# Designing a minibinder for a DUF866 domain protein

Target, a DUF866 domain protein from Ascomycota: MVLALALKAELNGVTDLRPADTEDAPFFYTFKVQCTSCRETHPNPVSVNRFEQNEQSGSKGEANFVWRCKNCKREHSANIKAAPTSYPQSDPPKKINILEFDCRGLEFVEFKAEGEFLATGIESGTKFSGIELPDGEWYDYDEKAGEEVSITNVEWEIRRA

Starting binder: NHPLDLLALREFKAMYERILSDMRRNARTEEAKAEYIRQFIAGYHAIRAKYPNVSPRMKELLERLAQQRFNRLVRLLEQFLRRQQQ

A model of the two together, with the target as the first chain:
């Protein structure tokens, strides 16, 4: 099943909000995960990145995340399908899918917004880095534009793609 | 905006980035990380004292940024403590 991580946020003075996610410095997407067959919850939240490759049993090759459920004894996997989509400023804010997962026998039930995000000054092109969103808000100043900037009212949703 | 506003803002950002970088690279104990957080607090107050005549809007912005960056440094310490527990 293909699932999506959807984002909705109020962007003021910035656009193209996205995870800082490169091969040299991967973004680690942190999720609570549950087996869909037996409803077994993975004991700890998991971190998945789109560059890590883990071996699957039965000559299935590799996947970004691999887990064997002790209850149903089935091996489950997830792959991040592509680089994240940048989230553009809009008025009103819209919820859009920024990342898609190919999930086999598991479901992501909660996203924890840990890690670094990037954004760009909407008129100025100023690059903002080091953005963290665990409290659903971030503030800065755009010197080139001469204005305060912010990201607020951040909402995350895991939904079918 | 007032020219001193941008000088204060730039100095604040430079101070924060130095402390964040040093805390990540050099602080290997709870006490060392806490010391960098104290250095951040002291650095913020020193910048406010150095630039007493920034605009009222810049004063409000610096206070908000200081709170936000302080919270980030505290989260780094909290993450360290969690890893020490297992």
């Amino acid at each position: 099943m293909v699932l999506a991580l959807a984002l909705k946020a109020e962007l003021n003075g910035v656009t193209d909000l996205r995870p800082a996610d490169t091969e040299d410095a991967p973004f680690f997407y942190t999720f609570k995960v549950q087996c869909t067959s037996c409803r077994e919850t993975h004991p700890n939240p998991v971190s998945v990145n789109r560059f890590e490759q883990n071996e699957q049993s039965g000559s299935k090759g590799e996947a970004n995340f691999v887990w064997r459920c002790k209850n149903c004894k089935r091996e489950h996997s997830a792959n991040i399908k592509a680089a994240p989509t940048s989230y553009p400023q809009s008025d009103p804010p819209k919820k859009i899918n920024i990342l898609e997962f190919d999930c086999r026998g598991l479901e992501f039930v909660e996203f924890k917004a840990e890690g670094e995000f990037l954004a760009t000054g909407i008129e100025s092109g100023t690059k903002f880095s080091g953005i963290e969103l665990p409290d659903g808000e971030w503030y800065d100043y755009d010197e080139k534009a001469g204005e305060e900037v912010s990201i607020t009212n951040v909402e995350w949703e895991i939904r079918r793609a | 905006n007032h020219p001193l506003d941008l000088l204060a803002l730039r100095e604040f950002k430079a101070m924060y980035e130095r402390i964040l970088s040093d805390m990540r690279r050099n602080a290997r104990t709870e006490e060392a990380k806490a010391e960098y957080i104290r250095q951040f607090i002291a650095g913020y107050h020193a910048i406010r004292a150095k630039y007493p005549n920034v605009s009222p809007r810049m004063k409000e912005l610096l206070e908000r940024l200081a709170q936000q960056r302080f919270n980030r440094l505290v989260r780094l310490l909290e993450q360290f403590l969690r890893r020490q527990q297992q």

All structures and outcomes here come from computational prediction, not from measurement.

## Candidate 1

Problem: With binder substitutions Arg24 to Phe (helix 1) and Leu65 to Tyr (helix 3), is binding stronger or weaker than at the start?

Solution: Weaker, by prediction, so the starting design remains the incumbent. Leu65 rests against target Tyr139, whereas the bulkier tyrosine meets target Asp140. Phe24 loses a glancing contact with target Glu132. Either change could be responsible.

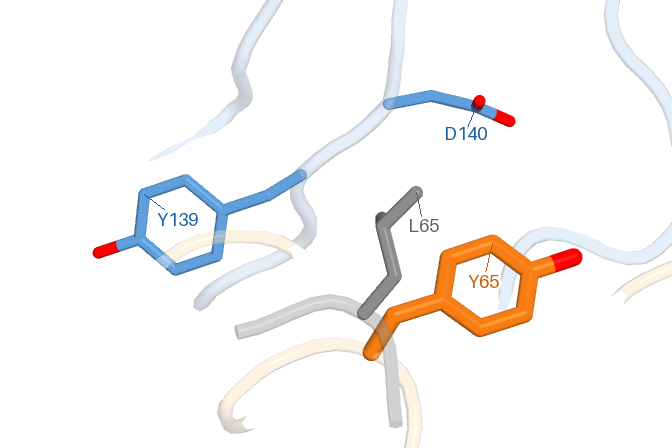
Leu65 to Tyr, with the old side chain gray, the new one orange, and target Tyr139 and Asp140 blue. In every panel, a dashed line is a polar contact in that particular model; some don't hold up in repeat predictions, and the text doesn't count them.

## Candidate 2

Problem: Is complex formation favoured or disfavoured by Arg57 to Asn and Arg64 to Phe, both in helix 3?

Solution: Strongly disfavoured in the model. Arg57 pairs with target Glu148, and Arg64 lies against target Tyr139. The variant cannot be placed reliably, so its contacts are unknown, but neutral asparagine cannot replace a salt bridge.

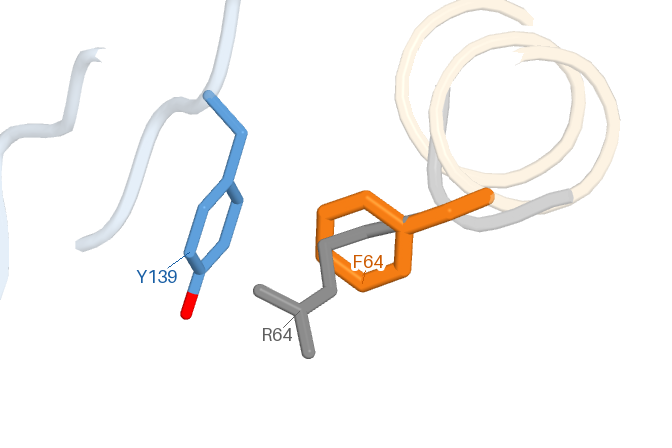
Arg64 to Phe beside target Tyr139.

## Candidate 3

Problem: Does Arg10 to Glu (helix 1), with Leu61 to Phe and Arg64 to Ile (helix 3), give a stronger binder than the incumbent?

Solution: No, it is predicted to be weaker. Arg10's salt bridge to target Glu143 gives way to two neighbouring negative charges, a likely penalty. Phe61 and Ile64 still touch target Tyr141 and Tyr139 respectively, while the hydrogen bond to the latter's backbone passes from binder Gln68 to Arg69.

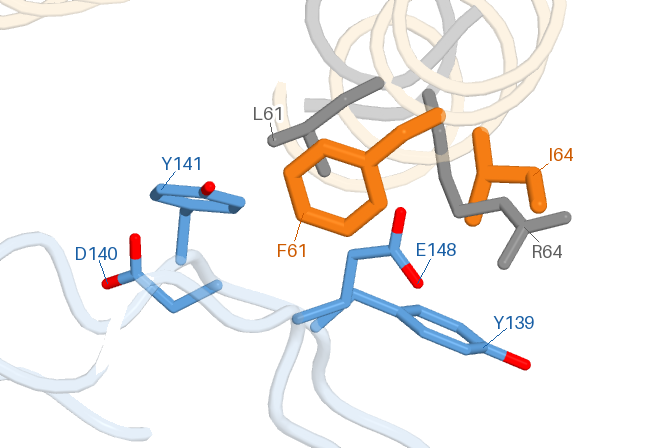
Leu61 to Phe and Arg64 to Ile, with target Tyr139, Asp140, Tyr141 and Glu148.

## Candidate 4

Problem: After Lys13 to Arg (helix 1) and Gln68 to Trp (helix 3), how well does this design bind?

Solution: Less well than before, the model suggests. Arg13 keeps lysine's contacts with target Asp140 and Tyr141, so suspicion falls on the bulky Trp68, which loses the hydrogen bond to target Tyr139's backbone. The binder also shifts, taking its Arg64 and Leu65 off that tyrosine.

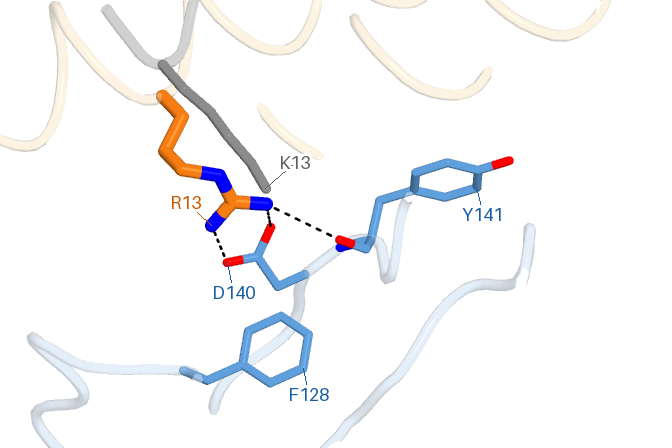
Lys13 to Arg, with target Phe128, Asp140 and Tyr141.

## Candidate 5

Problem: How does Leu6 to Arg (helix 1) with Leu65 to Ala stack up against the incumbent?

Solution: Far behind in predicted binding, with no dependable placement on the target. Leu6 touches target Tyr141 and Glu143, and Leu65 touches target Tyr139. Charging one leucine and shortening the other plausibly strips nonpolar cover from both rings.

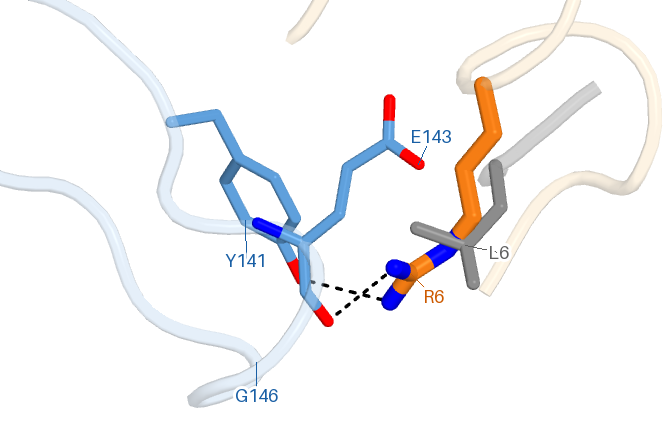
Leu6 to Arg, with target Tyr141, Glu143 and Gly146.

## Candidate 6

Problem: Is complex formation favoured or disfavoured by Lys13 to Gln plus the helix 3 substitutions Arg72 to Tyr and Arg75 to Gln?

Solution: Heavily disfavoured, as computed. The original side chains form salt bridges with target Asp140, Glu132 and Asp135. Now Gln13 only hydrogen bonds to target Asp140, Tyr72 leans on target Glu132, and Gln75 hardly reaches the surface. This acidic site seems to need positive charge.

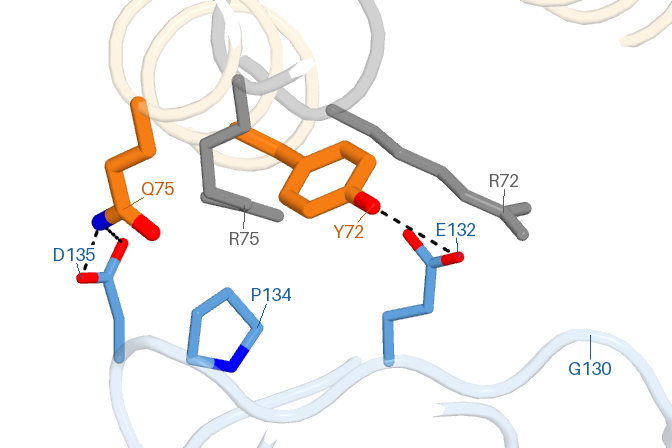
Arg72 to Tyr and Arg75 to Gln, with target Gly130, Glu132, Pro134 and Asp135.

## Candidate 7

Problem: Does Lys13 to Arg with Asn71 to Gly (helix 3) make a stronger binder?

Solution: Yes, stronger by prediction, and it becomes the incumbent. Arg13 keeps the links to target Asp140 and the Tyr141 backbone, and its broad charged group also reaches target Glu143. That may explain the gain, although the extra bridge is absent in candidate 4. Position 71 makes no lasting target contact either way, but could contribute indirectly.

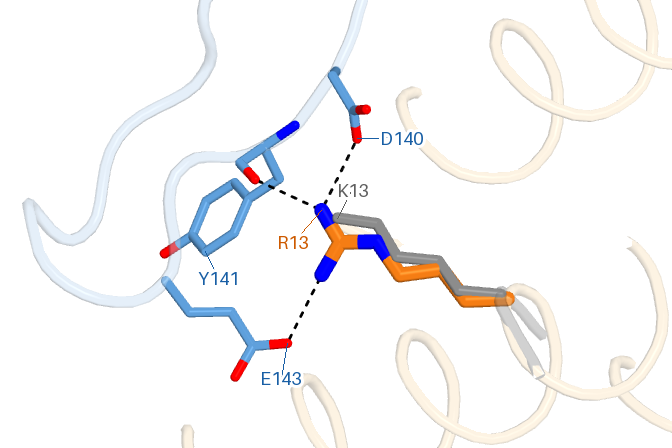
Lys13 to Arg, with target Asp140, Tyr141 and Glu143.

## Candidate 8

Problem: After Glu35 to Ala (helix 2) and Arg72 to Lys, how well does this design bind?

Solution: It is expected to bind better, and both substitutions carry forward. In the incumbent, Arg72 bridges target Glu116 and Glu132. Lys72 keeps the first bridge, still touches Glu132, and hydrogen bonds to target Gly130's backbone. Position 35 has no stable partner on the target, though removing its negative charge might suit so acidic a site.

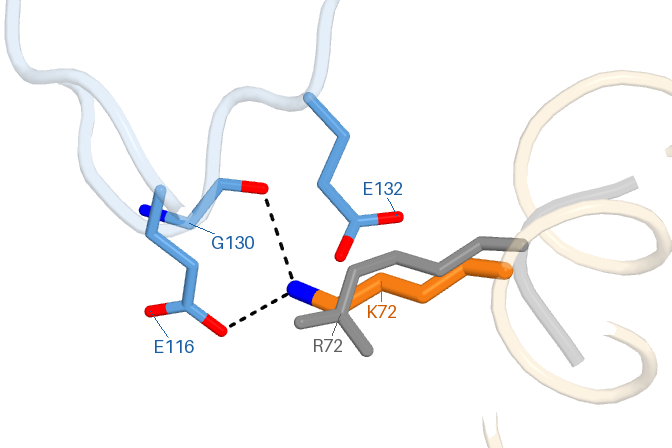
Arg72 to Lys, with target Glu116, Gly130 and Glu132.

## Candidate 9

Problem: How does Arg57 to Leu with Gln68 to Met compare with the incumbent?

Solution: Far behind on modelled binding, and its position on the target is uncertain. Leucine cannot reproduce Arg57's salt bridge to target Glu148, and methionine is a poor substitute for Gln68's hydrogen bond to target Tyr139's backbone. Either loss could matter.

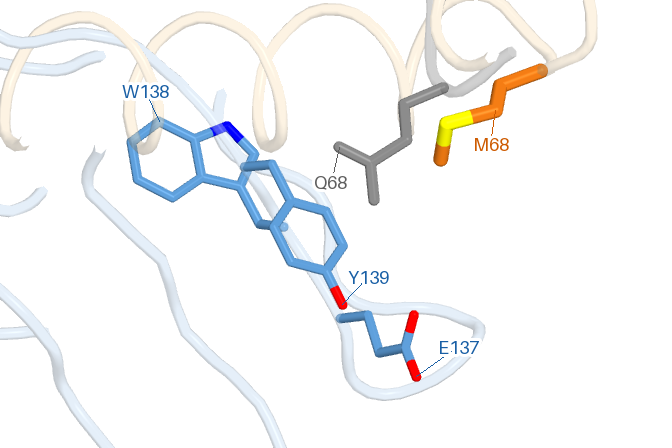
Gln68 to Met, laid onto the earlier design's pose, with target Glu137, Trp138 and Tyr139.

## Candidate 10

Problem: Do Lys72 to Tyr and Glu78 to Arg, both in helix 3, favour or disfavour complex formation?

Solution: They are predicted to disfavour it greatly. Tyr72 still touches target Glu132 but gives up the bonds to Glu116 and Gly130. Position 78 never settles against the target, so its new positive charge is apparently no replacement.

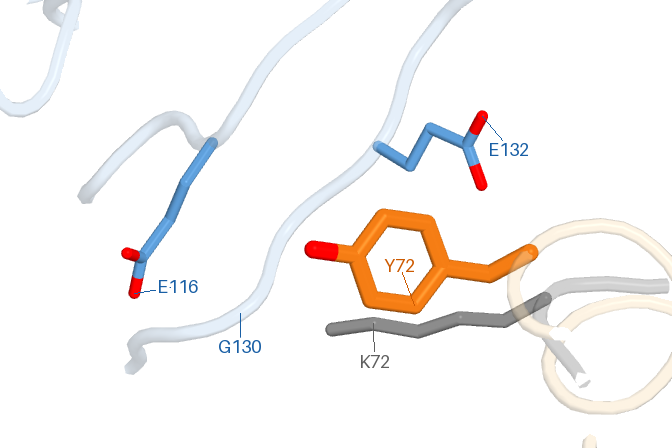
Lys72 to Tyr, with target Glu116, Gly130 and Glu132.

## Candidate 11

Problem: Is the variant with Leu9 to Asp (helix 1) and Gln68 to Ser a stronger binder?

Solution: No, it is computed to be much weaker, and no trustworthy arrangement emerges. Aspartate puts a charge where Leu9 covers target Tyr141. Serine is probably too short to match Gln68, which lies along target Trp138 and Tyr139 and bonds to the backbone.

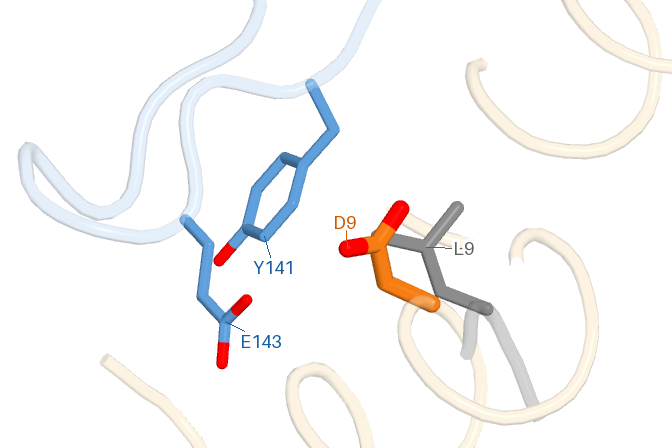
Leu9 to Asp, with target Tyr141 and Glu143.

## Candidate 12

Problem: After Arg10 to Pro, Arg57 to Lys and Gln68 to Phe, how well does this design bind?

Solution: Far less well, by prediction, with too uncertain a structure to read contacts from. Proline removes the charge paired with target Glu143 and may distort helix 1. Phenylalanine's side chain cannot hydrogen bond to target Tyr139. Lys57 stays positive, but its own effect is unknown.

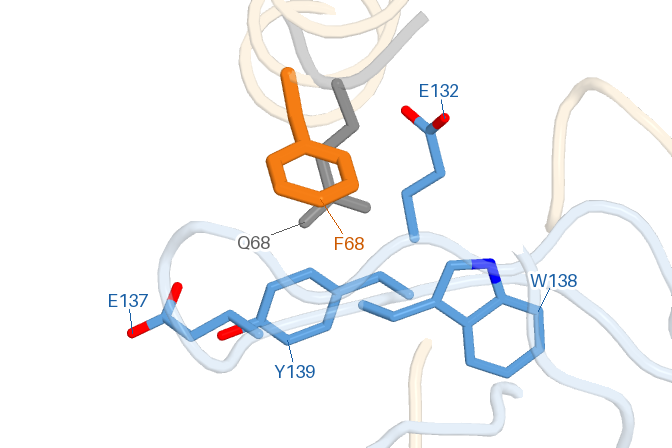
Gln68 to Phe, laid onto the earlier design's pose, with target Glu132, Glu137, Trp138 and Tyr139.

## Candidate 13

Problem: How do Arg13 to Lys, Lys72 to Arg and Leu81 to Ile (helix 3) stack up against the incumbent?

Solution: Behind it in predicted binding. The two reversions lose salt bridges to target Glu143 and Glu116 respectively, and binder Arg24 also parts from Glu116. Position 81 has no persistent target contact. With charge unchanged, side-chain shape appears to matter too.

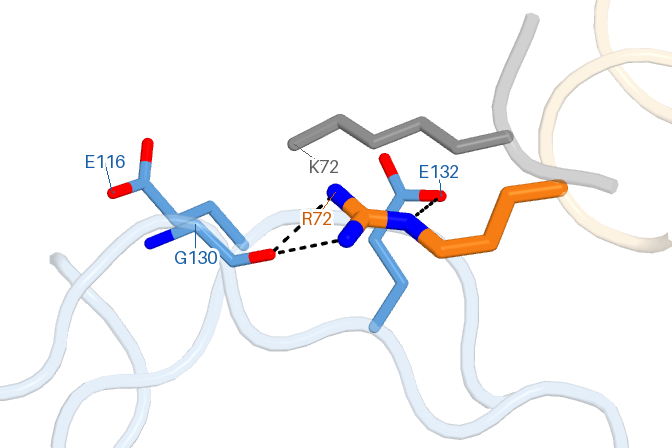
Lys72 to Arg, with target Glu116, Gly130 and Glu132.

## Candidate 14

Problem: Is complex formation favoured or disfavoured by Ala66 to Gly, Leu76 to Glu and Gln79 to Arg, all in helix 3?

Solution: Favoured in the model, making this the incumbent. None of the replaced residues holds onto the target. Now Arg79 forms a salt bridge with target Glu132, as does binder Lys72. These gains plausibly outweigh placing Glu76 near the like-charged target Glu116. Gly66 adds no contact.

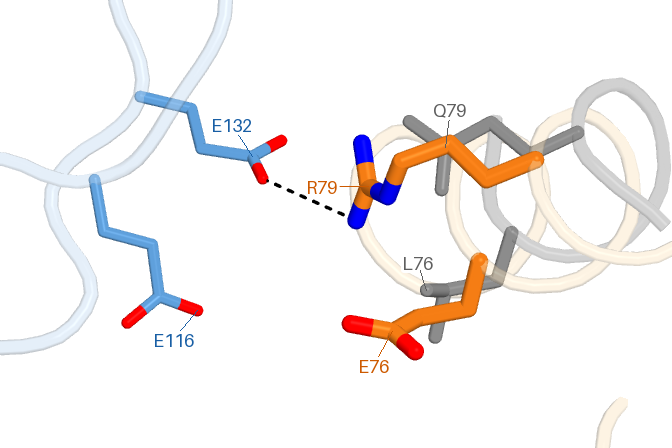
Leu76 to Glu and Gln79 to Arg, with target Glu116 and Glu132.

## Candidate 15

Problem: Do Arg13 to Lys, Arg57 to Asp and Arg79 to Asp give a stronger binder?

Solution: No, a far weaker one is predicted. The three positions lose their bridges to target Glu143, Glu148 and Glu132 respectively, and the aspartates probably repel the acidic surface. Binder Arg64 picks up Glu148, apparently without making up the difference.

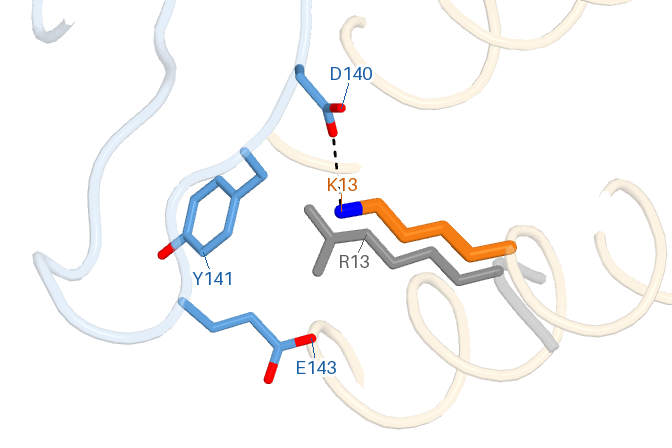
Arg13 to Lys, with target Asp140, Tyr141 and Glu143.

## Candidate 16

Problem: After Arg13 to Ile and Arg75 to Lys, how well does this design bind?

Solution: It is expected to bind much less well. The binder sits differently, and neither new residue keeps hold of the target. Position 13 loses target Asp140, Tyr141 and Glu143, while position 75 loses target Glu132 and Pro134. Uncharged isoleucine is the likelier cause, but neither change is tested alone.

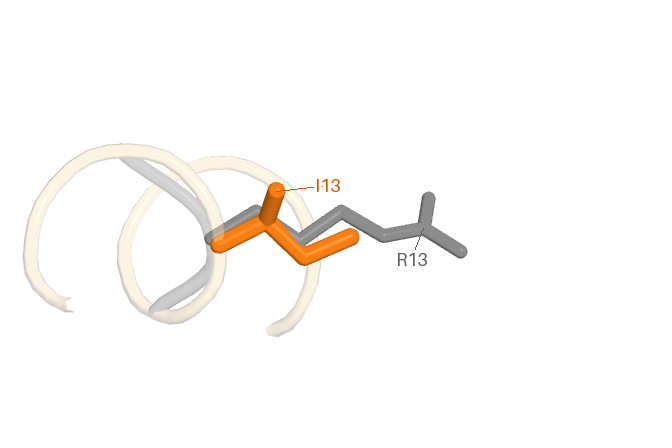
Arg13 to Ile, with the old binder laid onto the new pose and no target residue near enough to draw.

## Candidate 17

Problem: How do Leu6 to Tyr, Arg75 to Met and Glu76 to Asp compare with the incumbent?

Solution: Far behind on computed binding. Position 6 trades target Tyr141 for Glu143. Met75 still touches target Pro134 but cannot pair with Glu132. Asp76 avoids target Glu116, yet binder Arg24 and Lys72 lose their bridges to that residue, and binder Arg10 loses its bridge to Glu143. These losses probably outweigh any relief from repulsion.

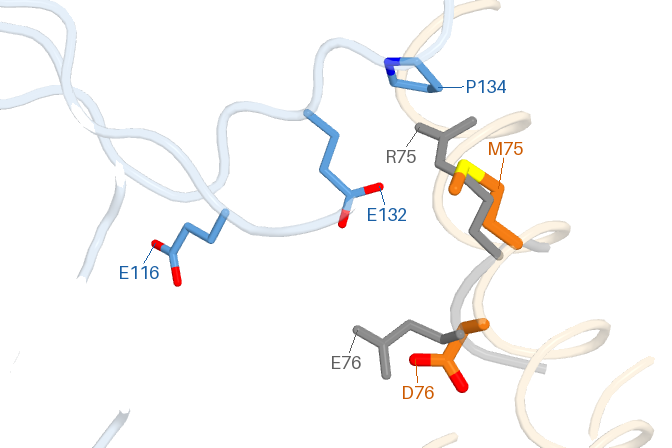
Arg75 to Met and Glu76 to Asp, with target Glu116, Glu132 and Pro134.

## What this target wants

The best design overall is candidate 14: NHPLDLLALREFRAMYERILSDMRRNARTEEAKAAYIRQFIAGYHAIRAKYPNVSPRMKELLERLGQQRFGKLVRELERFLRRQQQ

It carries Lys13 to Arg, Glu35 to Ala, Ala66 to Gly, Asn71 to Gly, Arg72 to Lys, Leu76 to Glu and Gln79 to Arg. Its interface is confidently modelled, and its predicted binding is far better than the starting design's.

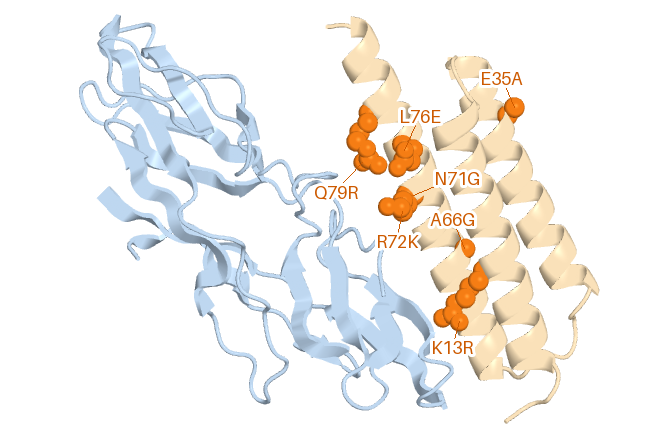
The final complex, with the target pale blue, the binder pale orange and side chains that differ from the start as orange spheres.

Because substitutions always come in groups, preferences at single positions are inferences. The predictions favour positive side chains on helices 1 and 3 facing the target's acids. Binder Arg10 pairs with target Glu143, Arg13 with Asp140 and Glu143, Arg24 with Glu116, Arg57 with Glu148, Arg69 with Asp140, Lys72 with Glu116 and Glu132, and both Arg75 and Arg79 with Glu132.

Along the target's aromatic strand, they favour binder leucines at 6, 9 and 61 around target Tyr141, with binder Arg64 and Leu65 against target Tyr139 and Asp140. Binder Gln68 supplies both packing and a hydrogen bond to the strand's backbone, and every candidate replacing it falls behind.

The predictions disfavour acids at binder positions 9, 10, 57 and 79, neutral residues at 13, 57, 72 and 75, and aromatic replacements at the interface.